Target, the transcriptional regulator SlyA from Planctomycetaceae: MSVDIQHDFEESIGYWVTISALAFRKALNEDLAPHGITFRQSQVLGWLVLEGELSQSELAARMEVEAPTLAGLISRMEAAGLVARHSCPNDGRRKIIRIEEAAKPVWEKIAECARRLRAAATTGLSEEQVRQLLDWLRVVHENLSQRSLAVSDSV

Starting design, a 64-residue minibinder: LRSLFALSEDASYDLEAVLKMMPRASRNGGSDRDRRAVERRIEEALKKMSPDDQEVFLDWLKAF

Predicted starting complex, target first:
Amino acid sequence: MSVDIQHDFEESIGYWVTISALAFRKALNEDLAPHGITFRQSQVLGWLVLEGELSQSELAARMEVEAPTLAGLISRMEAAGLVARHSCPNDGRRKIIRIEEAAKPVWEKIAECARRLRAAATTGLSEEQVRQLLDWLRVVHENLSQRSLAVSDSV
Amino acid sequence: LRSLFALSEDASYDLEAVLKMMPRASRNGGSDRDRRAVERRIEEALKKMSPDDQEVFLDWLKAF
């Protein structure tokens, strides 16, 4: 594949956000691997801890993954006793995923690894600098979200 | 443009590796050697990717 590299990557907010997200995913996956935990499992458990229970379609939307990919992951996690699927009493076609008690120690390990990774990622920054970085990222996110809404409304 | 999280683990590692090479290859008058190194890394990554990973990976590279 031939590339035409004319972009000033080091001046791009988009570049730095993207490569940092990829680095975070890699580092978390590496820290979780000795415990037999994958990044994808951490996403599933994190959303279920936050929201209690979700359908497979709701979870796929939150994780931004394809439905077949999630279905395979959930089947493996269910076989490992980490989650359970139940039919909704009011809608038999809707399957609800809940975290199992056996997954709670796994989630506690994930949270521990995430805390250590957060501290490592900001090495060399003061608490004030970390707070400022978070504020700047929030502003960037808000500006991009507003732009998306404005484009949609003005059509 | 599909999510970065749509990539498999290996494909996400390959994307990071390629993107880390881009600043050097794009600097003022970036050398042919540096550009060819990026191209070789992309080709190596694509050889081992599923078609779905290839599509997401290439789409993200085009975004830059």
């Amino acid at each position: 594949m031939s590339v035409d590299i004319q972009h000033d990557f080091e001046e791009s907010i988009g570049y730095w956000v993207t490569i940092s997200a990829l680095a975070f995913r890699k580092a978390l996956n590496e820290d979780l691997a000795p415990h037999g935990i994958t990044f994808r499992q951490s996403q599933v458990l994190g959303w279920l801890v936050l929201e209690g229970e979700l359908s497979q379609s709701e979870l796929a939307a939150r994780m931004e993954v394809e439905a077949p990919t999630l279905a395979g992951l959930i089947s493996r996690m269910e076989a490992a006793g980490l989650v359970a699927r139940h039919s909704c009493p009011n809608d038999g076609r809707r399957k609800i995923i809940r975290i199992e008690e056996a997954a709670k120690p796994v989630w506690e390990k994930i949270a521990e690894c995430a805390r250590r990774l957060r501290a490592a990622a900001t090495t060399g920054l003061s608490e004030e600098q970390v707070r400022q970085l978070l504020d700047w990222l929030r502003v960037v996110h808000e500006n991009l979200s507003q732009r998306s809404l404005a484009v949609s409304d003005s059509v | 443009l599909r999510s970065l999280f749509a990539l498999s683990e290996d494909a996400s590692y390959d994307l990071e590796a390629v993107l880390k090479m881009m600043p050097r290859a794009s600097r003022n008058g970036g050398s042919d050697r540096d550009r060819r190194a990026v191209e070789r890394r992309i080709e190596e990554a694509l050889k081992k990717m599923s078609p779905d990973d290839q599509e997401v990976f290439l789409d993200w590279l085009k975004a830059f």

The site ran from the target's N-terminal loop (Met1 to Ser12) along a helix bearing Tyr15, Ile19, Leu22 and Arg25, and on to Phe39, Arg40 and a loop carrying Glu64 and Glu66. The binder's N-terminal loop lay by target Arg25, Arg40 and the two glutamates, its first helix followed the target helix, and its second and third helices met the target's N-terminus. All structures and outcomes here were computed at the interface, not measured. Each mutant was built on and compared with the template, the best design up to that point.

The first mutant combined E9F, S26M, R35P and E39Q, and predicted binding was much weaker. In the template, binder Glu9 formed a salt bridge with target Arg25, while binder Ser26 and Glu39 hydrogen-bonded to the backbone of target His7 and Val3. The mutant could not be placed reliably, so its contacts are unknown. Losing these polar groups or putting proline into the second helix could each have contributed.

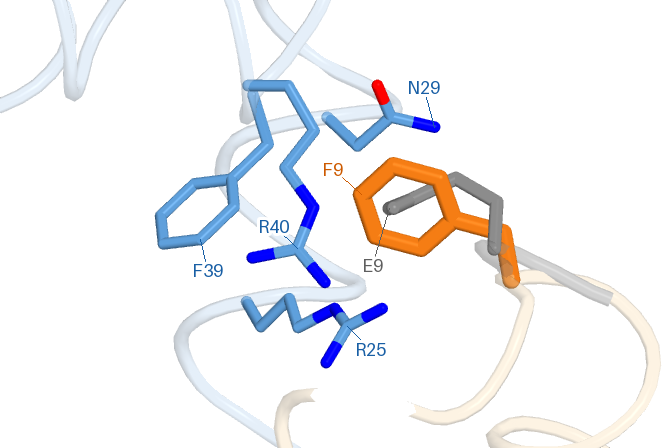
E9F near target Arg25, Asn29, Phe39 and Arg40, with the old side chain in gray, the new one in orange and target residues in blue. These views use one predicted model apiece and draw its polar contacts as dashes; a bond that most other predictions lack is treated as absent in the text.

P23R, in the first helix, was computed to be favorable. Proline had rested against target Phe9, Glu10 and Tyr15. Arginine kept both aromatic contacts, reached target Trp16 and formed a salt bridge with Glu10. Its long aliphatic stem and charged tip probably suited this mix of rings and acid, and removing proline may also have helped the helix. This mutant became the template.

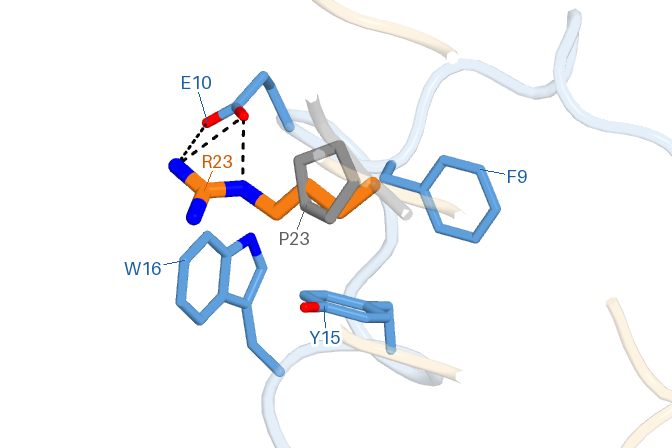
P23R with target Phe9, Glu10, Tyr15 and Trp16.

With K20Y and M22F, the modelled interaction got weaker. Tyr20 touched target Ile19, as lysine had. Phe22 kept methionine's contact with target Phe9 but exchanged Ile5 for Val3. A rigid ring may have fitted the target's loop less well than flexible methionine, though the mutations were not separated.

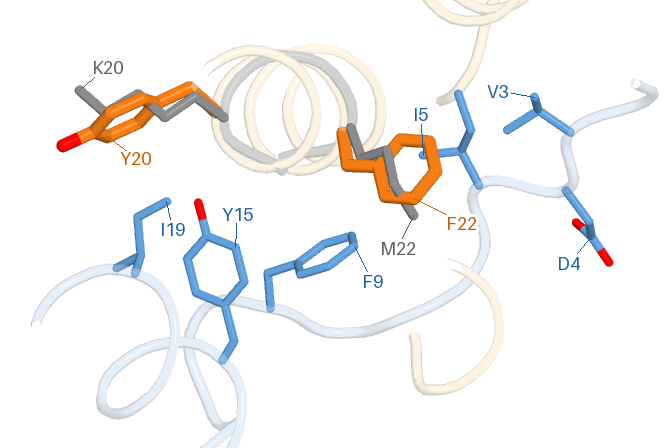
M22F and K20Y with target Val3, Ile5, Phe9, Tyr15 and Ile19.

Together, L7F, E39K, L61A and F64W were predicted to destabilize the complex greatly. Phe7 preserved the backbone hydrogen bonds to target Arg25 and Arg40, and Trp64 added target His7 to phenylalanine's contacts. However, Lys39 lost target Val3 and Ala61 lost target Met1, while binder Arg27 and Gly30 lost their links to target Glu10 and Gln6. A looser hold on the target's N-terminal loop was a plausible cause.

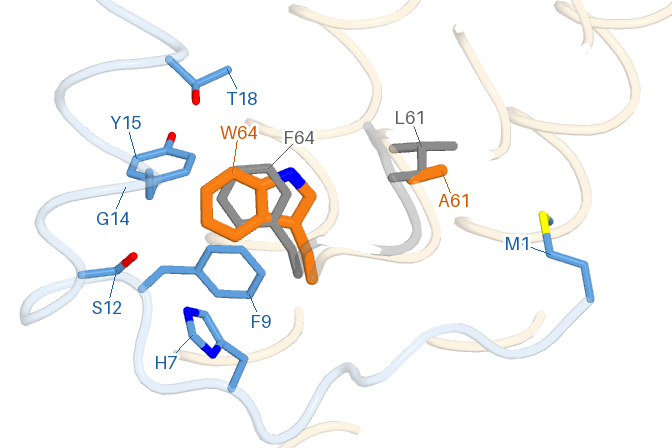
F64W and L61A with target Met1, His7, Phe9, Gly14, Tyr15 and Thr18.

S26N left predicted binding about the same. Like serine, asparagine hydrogen-bonded to the backbone of target Ile5 and His7 and lay against Phe9. Either small polar side chain seemed able to serve the exposed backbone, and the template kept serine.

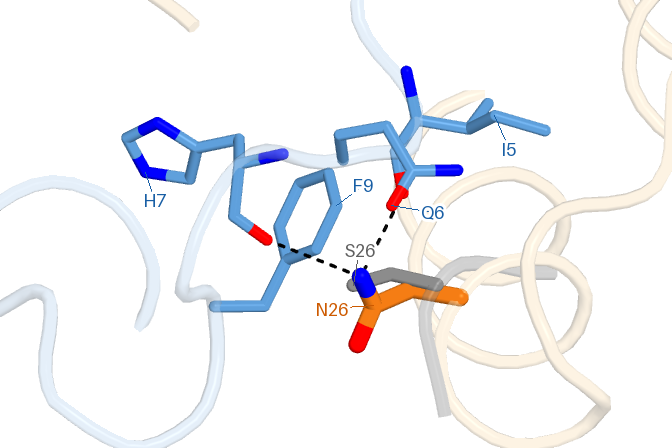
S26N with target Ile5, Gln6, His7 and Phe9.

For L1M with R2K, predicted binding was stronger. Neither leucine nor methionine at binder position 1 made a lasting target contact, and Lys2 retained arginine's salt bridge to target Glu66. Binder Ser3 stopped resting against target Glu64. The contacts did not explain the gain, and both mutations were carried forward.

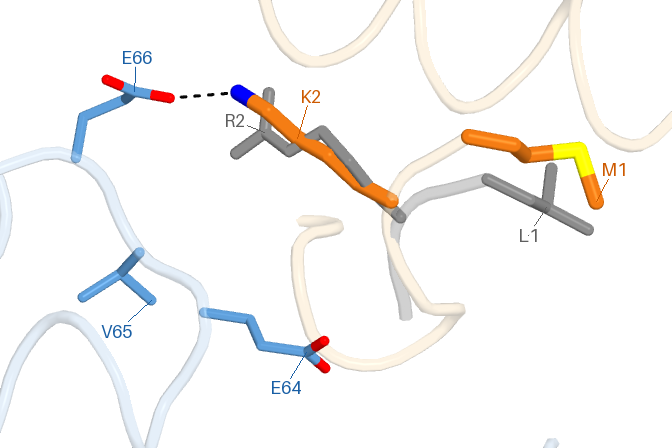
R2K and L1M with target Glu64, Val65 and Glu66.

The pair L4A and A6I was computed to be unfavorable. Binder Leu4 had covered target Thr18 and Leu22 and made a backbone hydrogen bond to Arg25, whereas alanine only grazed Leu22 and Arg25. Ile6 lost alanine's backbone hydrogen bond to target Arg40, although binder Phe5 gained one to Arg25. Too little side chain at position 4, too much at position 6, or both may have unseated the loop.

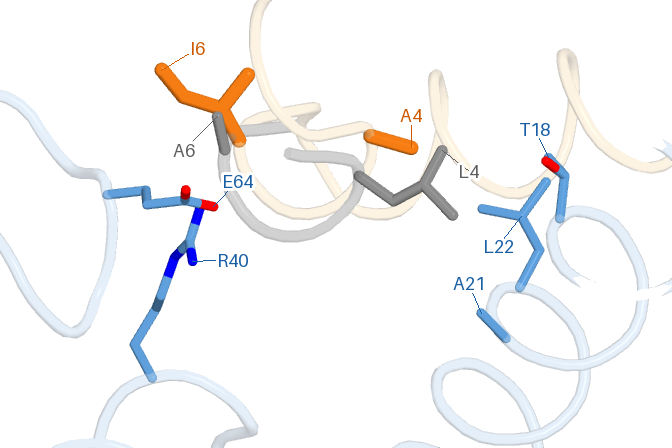
L4A and A6I with target Thr18, Ala21, Leu22, Arg40 and Glu64.

The modelled interaction was essentially unchanged by K20L. Leucine lay against target Ile19 just as lysine had, suggesting that lysine's aliphatic stem already supplied the contact. A new salt bridge from binder Glu16 to target Lys26 brought no net gain, and Lys20 stayed.

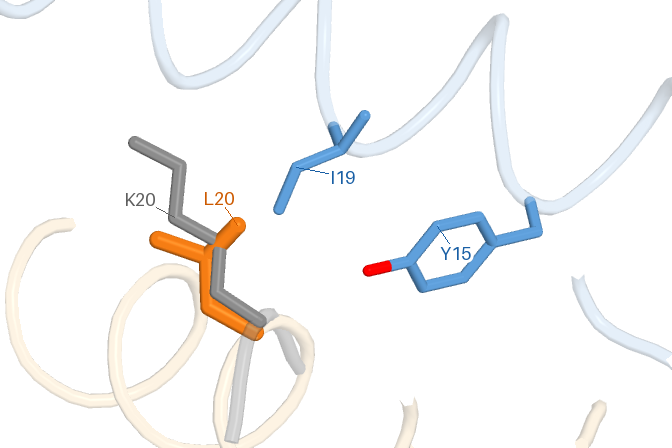
K20L with target Tyr15 and Ile19.

The mutant carrying L4V, V38I, E43A and L61V was predicted to stabilize the complex. Val4 gave up target Thr18 but kept Leu22 and the backbone bond to Arg25. Ile38 and Val61 maintained the contacts with target Val3 and Met1, and Ala43 dropped a marginal one with Met1. New hydrogen bonds joined binder Ser3, Phe5 and Arg35 to target Glu64, Arg25 and Val3, respectively. The gain may have come from this closer fit, but no single mutation could be credited. All four entered the template.

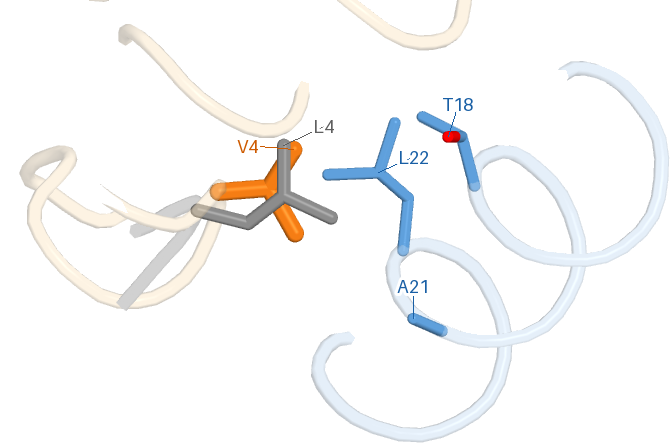
L4V with target Thr18, Ala21 and Leu22.

E16P made the modelled interaction much weaker. Binder Glu16 had touched target Ile19 and Leu22, and proline kept only Leu22. The binder shifted, gaining some contacts but losing those of its Lys2, Ser3 and Val4 with target Glu66, Glu64 and Leu22. Proline lacks the backbone NH needed within a helix, so it probably distorted the first helix and displaced the preceding loop.

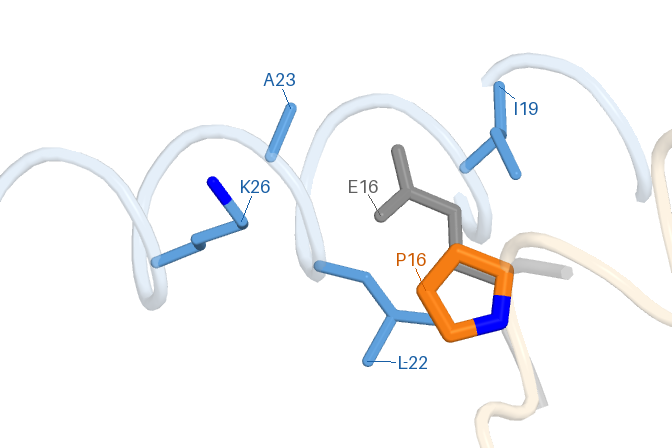
E16P with target Ile19, Leu22, Ala23 and Lys26.

Predicted binding was weaker with A6L and V61I. Ile61 touched target Met1 as valine had. Leu6 reached target Val65 but lost alanine's contact with Glu64 and its backbone bond to Arg40, and the backbone bonds of binder Ser3 and Phe5 also disappeared. This suggested crowding at position 6, although V61I was not tested alone.

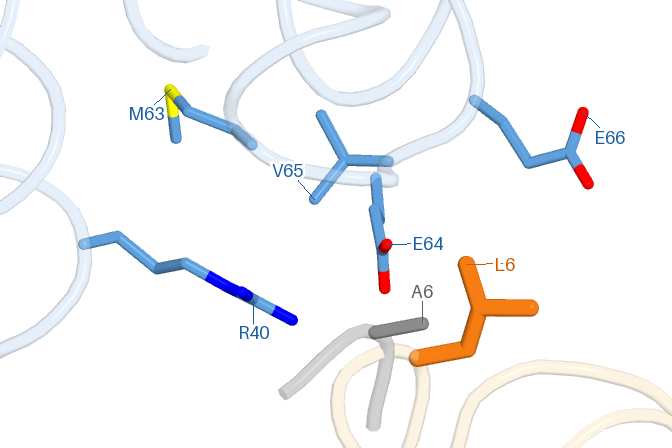
A6L with target Arg40, Glu64, Val65 and Glu66.

D52S, in the third helix, was computed to be neutral. Aspartate had sat close to target Glu66, a pairing of like charges, and serine hardly reached it. Any repulsion relieved may have been small or offset by the lost contact. Asp52 was retained.

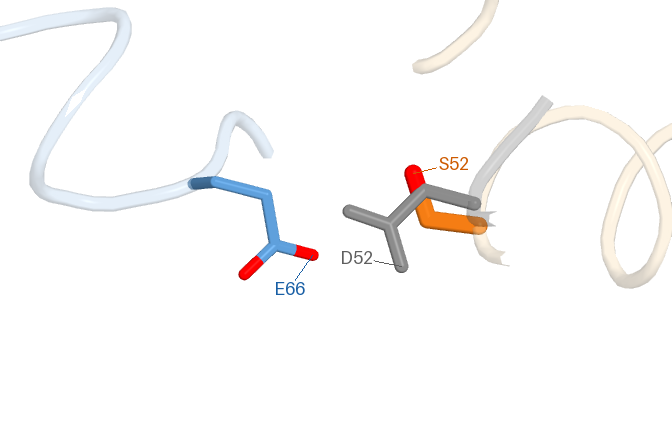
D52S with target Glu66.

K20L, now made on the updated template, again left predicted binding about level. Leucine still touched target Ile19. Binder Leu19 gained a backbone bond to target Tyr15, while binder Arg35 lost its contacts with target Val3 and Ile5. The mutation was not adopted.

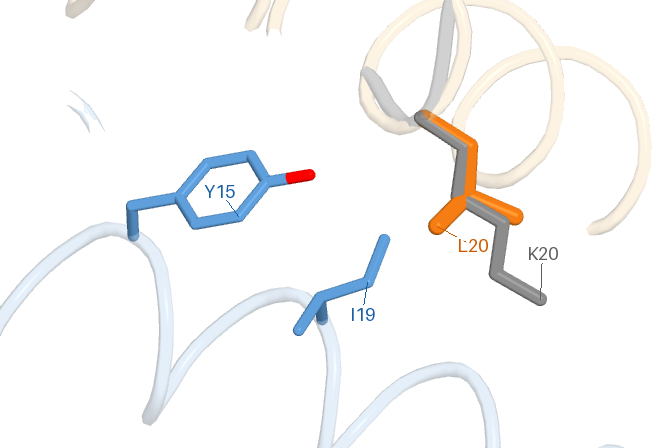
K20L with target Tyr15 and Ile19.

S12A with E16L was predicted neither to stabilize nor to destabilize the complex appreciably. Ala12 rested against target Arg25 as serine had, and Leu16 added target Ala23 to Ile19 and Leu22. Neither the hydroxyl nor the acid appeared essential, which supported a backbone explanation for the effect of proline at position 16. The template stood.

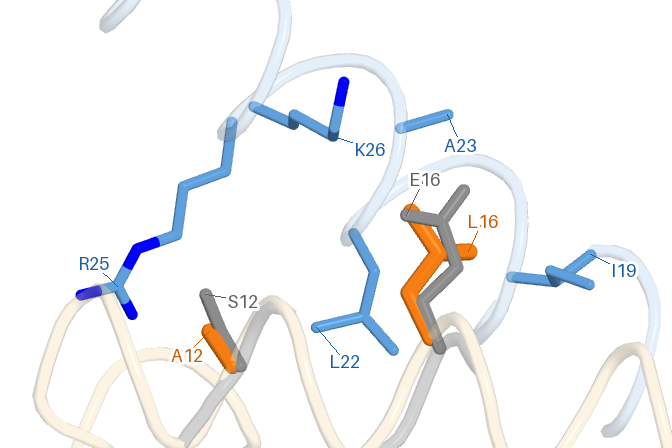
E16L and S12A with target Ile19, Leu22, Ala23, Arg25 and Lys26.

The combination of K2Q, A6L, L15F and D52V was computed to be strongly unfavorable. Uncharged Gln2 lost the salt bridge to target Glu66, and Val52 lost contact with that residue. Leu6 spread over target Glu64 to Glu66 but again lacked the backbone bond to Arg40. Phe15 added target Thr18, while nearby binder Ser12 and Glu16 lost Arg25 and Leu22. Added bulk and the missing charge may both have contributed.

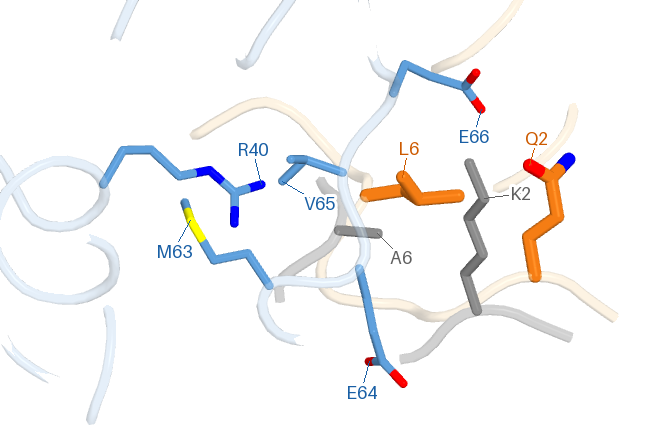
A6L and K2Q with target Arg40, Glu64, Val65 and Glu66.

With S26N and D52S together, the modelled interaction barely changed. Asn26 reproduced serine's hydrogen bonds to the backbone of target Ile5 and His7, and Ser52 drew away from target Glu66. Each had been neutral alone, and the pair was not carried forward.

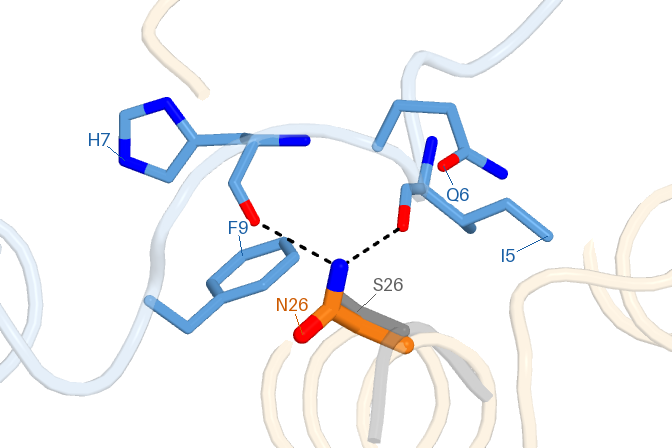
S26N with target Ile5, Gln6, His7 and Phe9.

The best design carried L1M, R2K, L4V, P23R, V38I, E43A and L61V. Its predicted binding was much stronger than that of the starting design, and its interface was modelled with confidence.

Final design: MKSVFALSEDASYDLEAVLKMMRRASRNGGSDRDRRAIERRIAEALKKMSPDDQEVFLDWVKAF

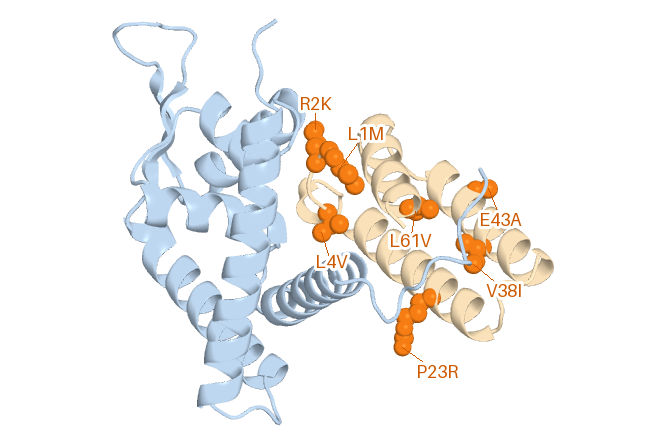
The whole final complex, with the target in pale blue, the binder in pale orange and side chains that differ from the start as orange spheres.

Overall, the predictions favored a binder whose N-terminal loop lay close enough for the backbone of residues 4 to 7 to hydrogen-bond with target Arg25 and Arg40. That loop did best with a positive charge at position 2 for target Glu66, a medium aliphatic residue at 4 for Leu22, and alanine at 6. Binder Phe5, never varied, lay against target Ala21, Arg25 and Phe39.

In the first helix, the clearest preference was arginine at 23, spanning the target's aromatic residues and Glu10. Binder Arg27 also paired with Glu10, and serine or asparagine at 26 served the target's exposed backbone. Binder Met22, Ile38, Glu39, Leu58, Val61 and Phe64 held the target's N-terminal region, mostly through nonpolar contacts, with Glu39 adding a hydrogen bond to Val3. The substitutions A12, L16, L20 and S52 in the binder were tolerated without predicted gain.

The predictions argued most directly against proline within the first helix. Larger residues at binder position 6, loss of the charge at 2, alanine at 4 or 61, and lysine at 39 also accompanied weaker predicted binding, though only in combination with other mutations.